User: What surface does this nanobody cover on its target, a tetratricopeptide TPR_1 repeat-containing protein from Nostocales?

Target: MGDDQAAIADYNQALKINPNSDLAYKNRGVARSALGDKQGAIADYNQALKINPNDAEAYGNRGNARFALGDKQGAIADWKKAADLFREQGKTRLYQKALDLIRDLETSSLK

Starting nanobody: QVQLQESGGGLVQAGGSLRLSCAASGRTSSIYYMGWFRKAPGKEREFVAAISLRGGSTYYADSVKGRFAFSRDNAKNTVYLQMNSLKPEDTAVYYCVAEKVPLLSDNDFSEYYYWGQGTQVTVSS

Reply: It lies across helices that mix hydrophobic patches with polar and charged side chains. Every structure and outcome here is computed, and none is measured. Numbering is sequential along each chain, with no antibody scheme. Each trial starts from the running best, which changes only when a variant surpasses it.

User: What does V101Y+D106F do to the nanobody?

Reply: In CDR3, V101 grazes target S33, A34 and K38, while D106 forms a salt bridge with target R93. Predicted affinity falls sharply. No reliable pose emerges, perhaps because the two rings are hard to accommodate.

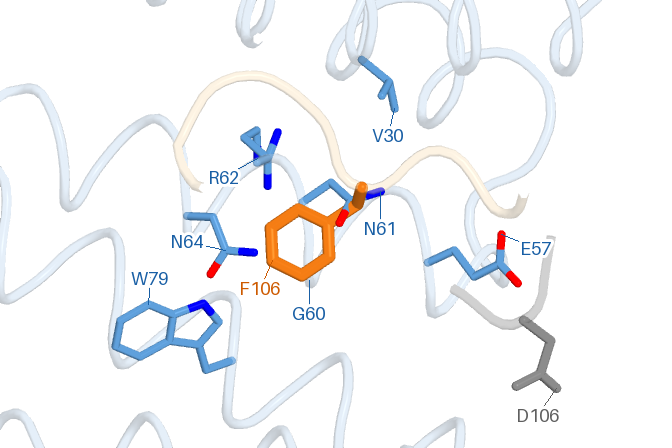
D106F is overlaid on the earlier pose with target E57, N61 and N64, with the old side chain gray, the new orange and target residues blue. These views use one predicted model apiece and draw its polar contacts as dashes; the text counts only contacts that most of the models share.

User: And L104Y+F109S?

Reply: In CDR3, L104 nestles among target G60, F86, K97, A98 and L101, and F109 brushes target Y11 and N27. This is a far poorer predicted binder. Its placement is uncertain, but tyrosine may overfill the leucine's pocket.

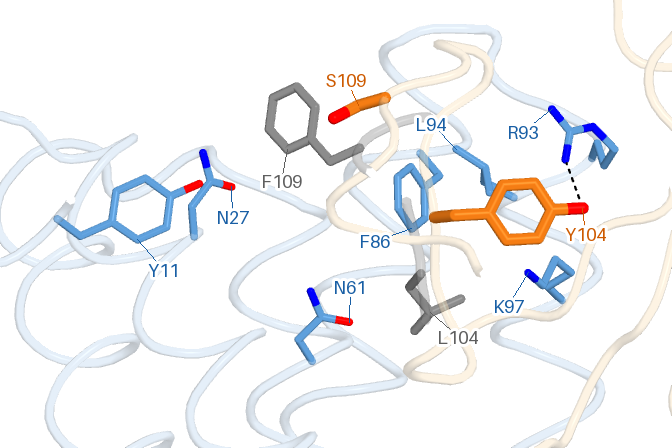
L104Y+F109S is shown with target Y11, N27, F86 and K97.

User: What about Y32H+S105Y?

Reply: Y32 in CDR1 rests against target L110, and S105 in CDR3 hydrogen-bonds to target E57. The pair is expected to hurt badly. There is no dependable pose; a ring replacing the small serine may crowd the loop.

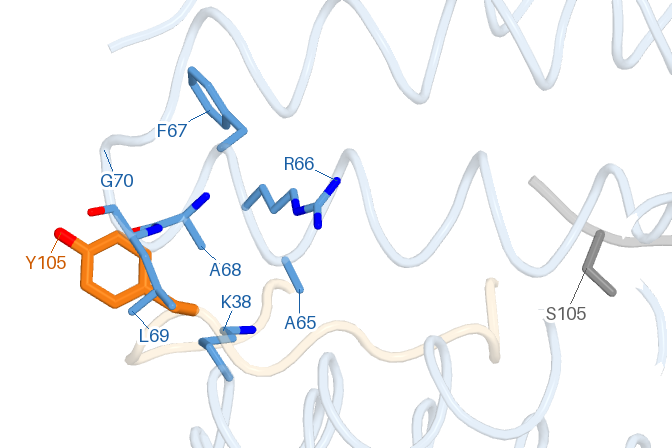
S105Y is overlaid on the earlier pose with target K38, R66 and F67.

User: How does Y33N+F109R+Y112V fare?

Reply: Y33 in CDR1 leans on target K97, and F109 makes only glancing contact. Y112 in CDR3 touches target V30 and hydrogen-bonds to N27. Predicted affinity falls steeply, and the pose is unresolved. Removing three aromatics plausibly costs packing.

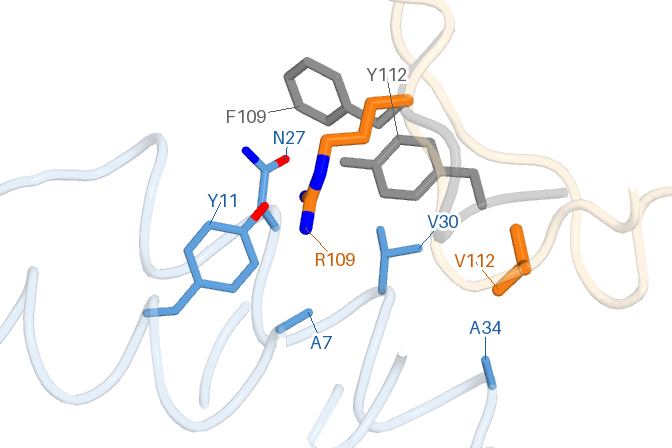
F109R+Y112V is overlaid on the earlier pose with target Y11, N27 and V30.

User: What happens with G55Y+P102L+D106W?

Reply: G55 in CDR2 skims target D104. In CDR3, the P102 backbone hydrogen-bonds to target N64, and D106 pairs with target R93. The variant is a much poorer predicted binder. Added bulk may be responsible, but without a trustworthy pose no replacement can be singled out.

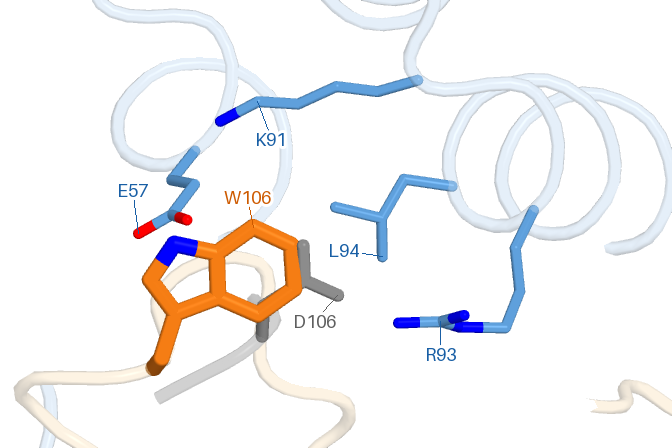
D106W is overlaid on the earlier pose with target E57, K91 and R93.

User: And Y59K+E99G+L103F?

Reply: Y59 in CDR2 lies along target R93, Q96 and K97 and hydrogen-bonds to D100. CDR3 holds that same K97 through an E99 salt bridge and the L103 backbone. Predicted affinity falls a long way. The geometry is uncertain, but adding a lysine and removing an acid probably suits this basic patch poorly.

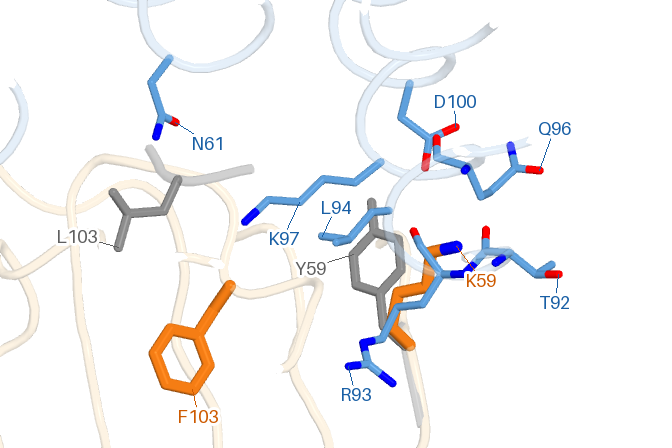
Y59K+L103F is overlaid on the earlier pose with target R93, K97 and D100.

User: What about S105T+Y112K?

Reply: S105 hydrogen-bonds to target E57, and Y112 meets target N27 and V30. These replacements are expected to hurt greatly. No clear pose results; the lost ring or threonine's extra methyl could be responsible.

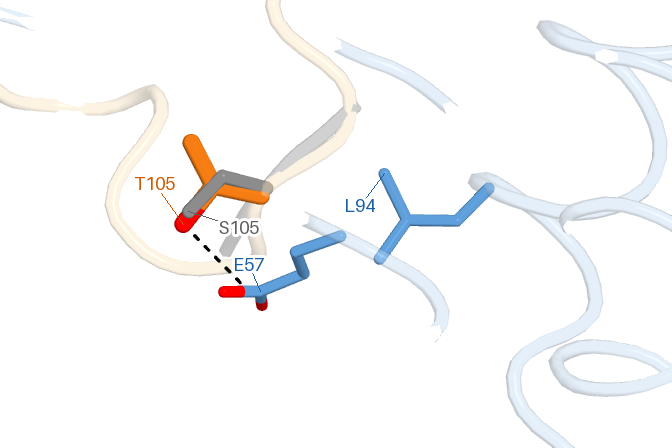
S105T is shown with target E57 and L94.

User: How about P102L+F109L?

Reply: P102 meets target N64 through its backbone, and F109 brushes target Y11 and N27. Predicted affinity rises, making this the running best. L102 keeps the hydrogen bond and adds packing against target N64 and L101, while L109 has no steady partner. Binder Y32 gains contact with target F67, though D106 loses its salt bridge. The added packing may explain the gain, which would suggest that the earlier P102L variant suffered from its other replacements.

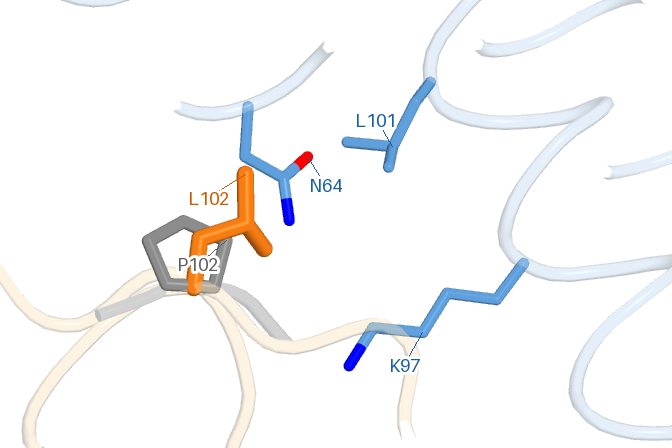
P102L is shown with target N64, K97 and L101.

User: What does Y32I+E99Y+L104D do?

Reply: Y32 touches target F67, E99 pairs with target K97, and L104 fills the pocket beside target F86. Predicted affinity falls drastically, with no reliable pose. Burying a charge while removing a salt bridge is probably costly.

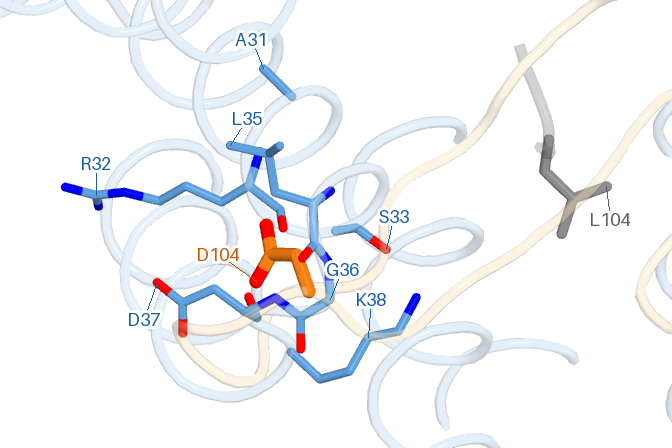
L104D is overlaid on the earlier pose with target A31, S33 and K38.

User: And G55S+S57G+N107L?

Reply: In CDR2, G55 grazes target R103 and D104, and S57 hydrogen-bonds to target D100 and R103. N107 in CDR3 skims target E57. This is a better predicted binder and becomes the running best. G57 and L107 contribute little contact, but binder S55 and Y33 now hydrogen-bond to target D100, and binder R54 forms a salt bridge with target D104. A closer match to these acids may be the reason.

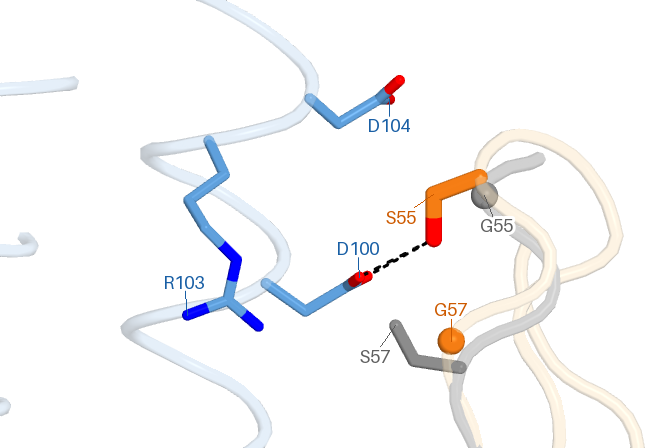
G55S+S57G is shown with target D100, R103 and D104.

User: What about R54S+L104F?

Reply: R54 in CDR2 pairs with target D104, and L104 occupies its pocket. Predicted affinity falls. S54 hydrogen-bonds to target D104, and F104 additionally reaches target N64, W79 and L94. Broader contact need not mean better fit: the lost salt bridge, or a loop shifted by the ring, may outweigh it.

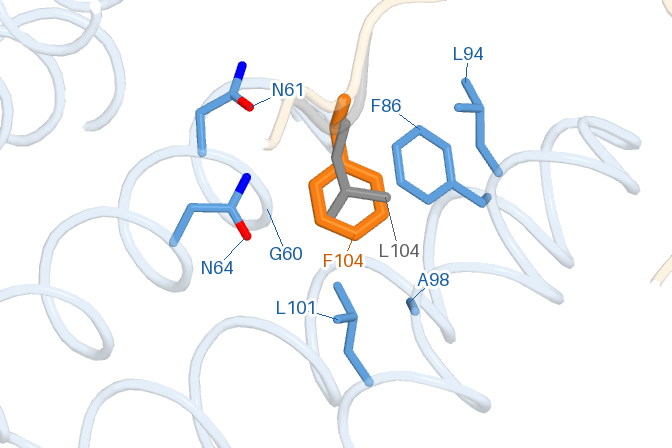
L104F is shown with target G60, F86, L94 and L101.

User: How does Y32F+Y33K+D106G fare?

Reply: Y32 touches target F67, and Y33 meets target K97, D100 and L101. D106 now pairs with target K91 and contacts E57 and L94. The combination is expected to hurt severely. Its pose is uncertain, but target K97 may repel the lysine, and glycine may loosen CDR3.

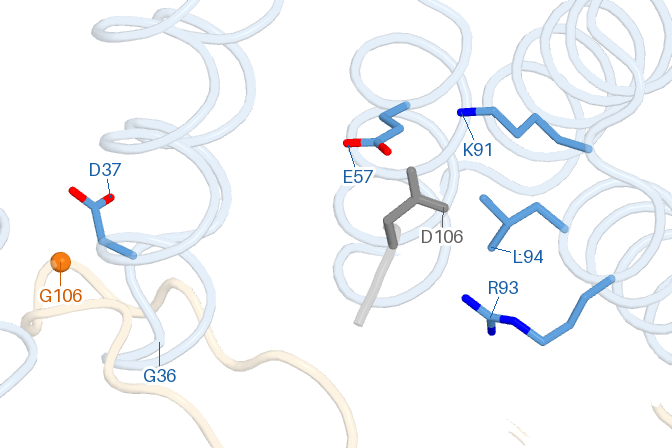
D106G is overlaid on the earlier pose with target E57, K91 and L94.

User: And L102V+Y112N?

Reply: L102 lies against target N64 and L101, and Y112 covers target V30, A31 and A34. The result is a far poorer predicted binder. V102 keeps its backbone bond to target N64 but stops packing there, and N112 has no lasting contact. Reduced hydrophobic coverage is a likely cause.

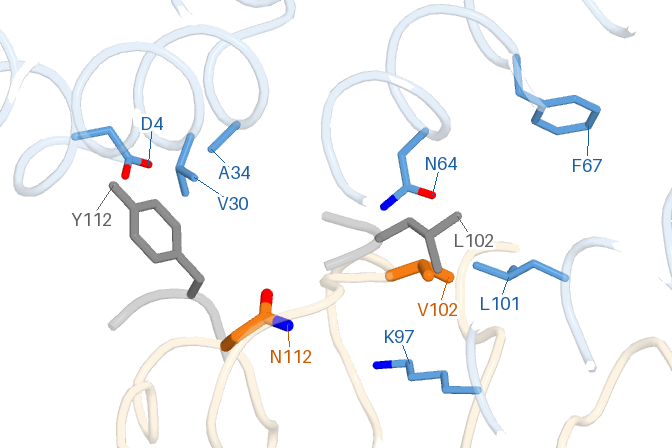
L102V+Y112N is shown with target V30, A34, N64 and L101.

User: What happens with Y32S+R54Y+V101T?

Reply: Y32, R54 and V101 contact target F67, D104 and A34, respectively. Predicted affinity falls sharply, leaving no dependable pose. Giving up nonpolar surface and a charge pair together could explain it.

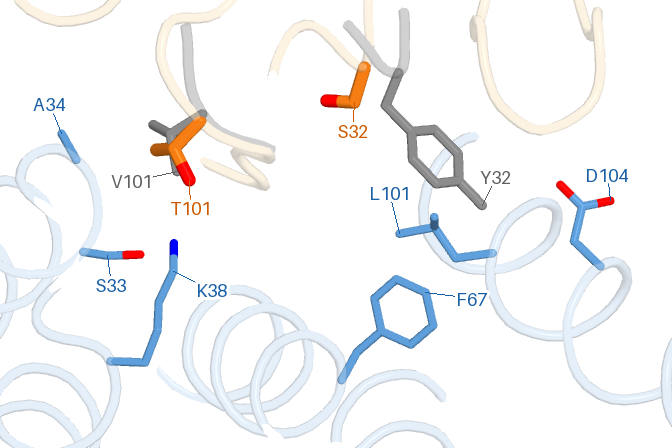
Y32S+V101T is shown with target A34, F67 and D104.

User: What about Y33E+L103F?

Reply: Y33 rests on target K97 and L101 and hydrogen-bonds to D100, while L103 contacts target V30 and K97. This pair is expected to hurt heavily. Placement is unresolved; target D100 may repel the glutamate, or the phenylalanine may not fit.

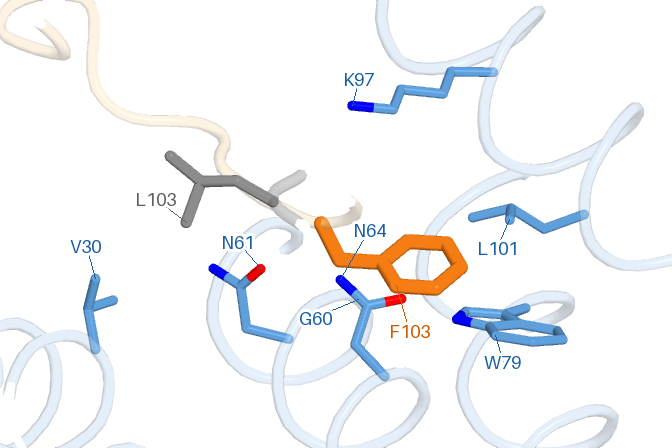
L103F is overlaid on the earlier pose with target V30, N64 and K97.

User: And S52K+D106R?

Reply: S52 in CDR2 grazes target D100, and D106 pairs with target K91 while sitting near the like-charged E57. This makes a much poorer predicted binder, with no settled pose. The long basic side chains may crowd the interface.

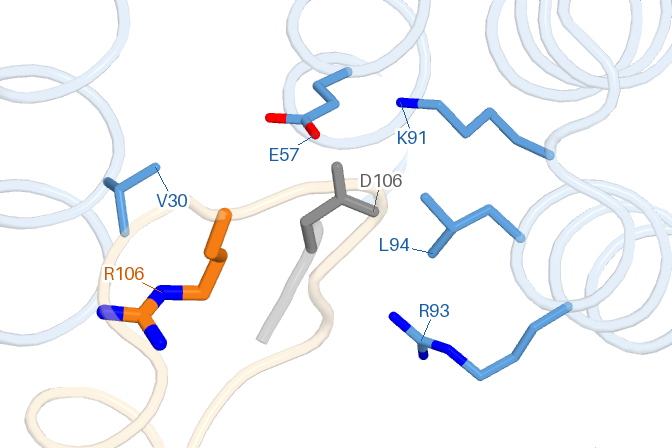
D106R is overlaid on the earlier pose with target E57, K91 and R93.

User: What does D108S+E111G do?

Reply: Neither CDR3 residue has a steady target contact. Predicted affinity rises, and this becomes the running best. The new residues also lack steady partners, so direct contacts do not explain it. Binder Y33, F37 and R54 gain packing against target D100, R93 and F67, respectively, while binder S55 loses its hydrogen bond and D106 its salt bridge. The effect may come through loop shape or charge.

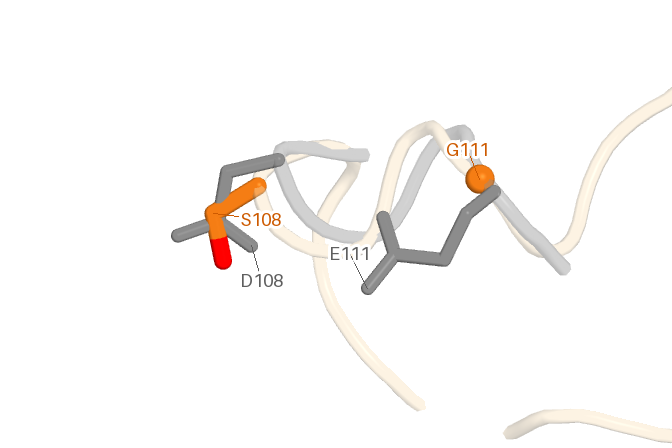
D108S+E111G is shown with no target residue close enough to draw.

User: How about R54F+D106N?

Reply: R54 touches target F67 and pairs with D104, while the D106 backbone hydrogen-bonds to target E57 despite their like charges. Predicted affinity falls steeply. The pose is unreliable, but losing the salt bridge may outweigh any relief of repulsion.

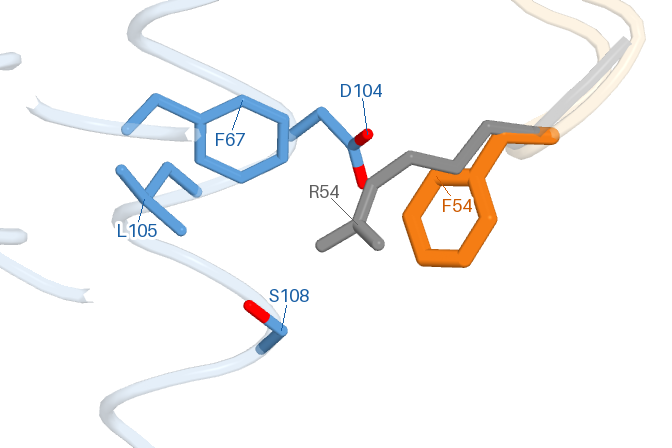
R54F is overlaid on the earlier pose with target F67 and D104.

User: Which design is best overall?

Reply: The one carrying G55S+S57G+P102L+N107L+D108S+F109L+E111G, a far better predicted binder than the start.

Its sequence: QVQLQESGGGLVQAGGSLRLSCAASGRTSSIYYMGWFRKAPGKEREFVAAISLRSGGTYYADSVKGRFAFSRDNAKNTVYLQMNSLKPEDTAVYYCVAEKVLLLSDLSLSGYYYWGQGTQVTVSS

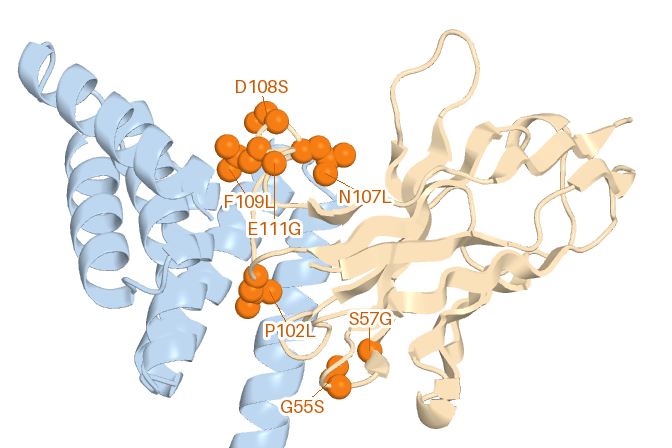
The whole final complex shows the target pale blue, the binder pale orange and side chains that differ from the start as orange spheres.

User: What does this target want from a binder?

Reply: The predictions favor a leucine-rich CDR3: L102 against target N64 and L101, L103 on target V30, and L104 in the pocket by target F86, all secured by backbone hydrogen bonds. They favor tyrosines around it, with Y32 on target F67, Y33 and Y59 along target K97 and D100, and Y112 over target V30 and A34. Binder E99 and R54 supply opposite charges for target K97 and D104.

They disfavor variants that put rings at binder positions 103 to 105, bury an acid at 104, strip the tyrosines or break those salt bridges. Every variant replacing binder D106 also fares poorly, so aspartate is the safer choice there. Because the replacements all come in groups, these preferences for individual positions remain inferences.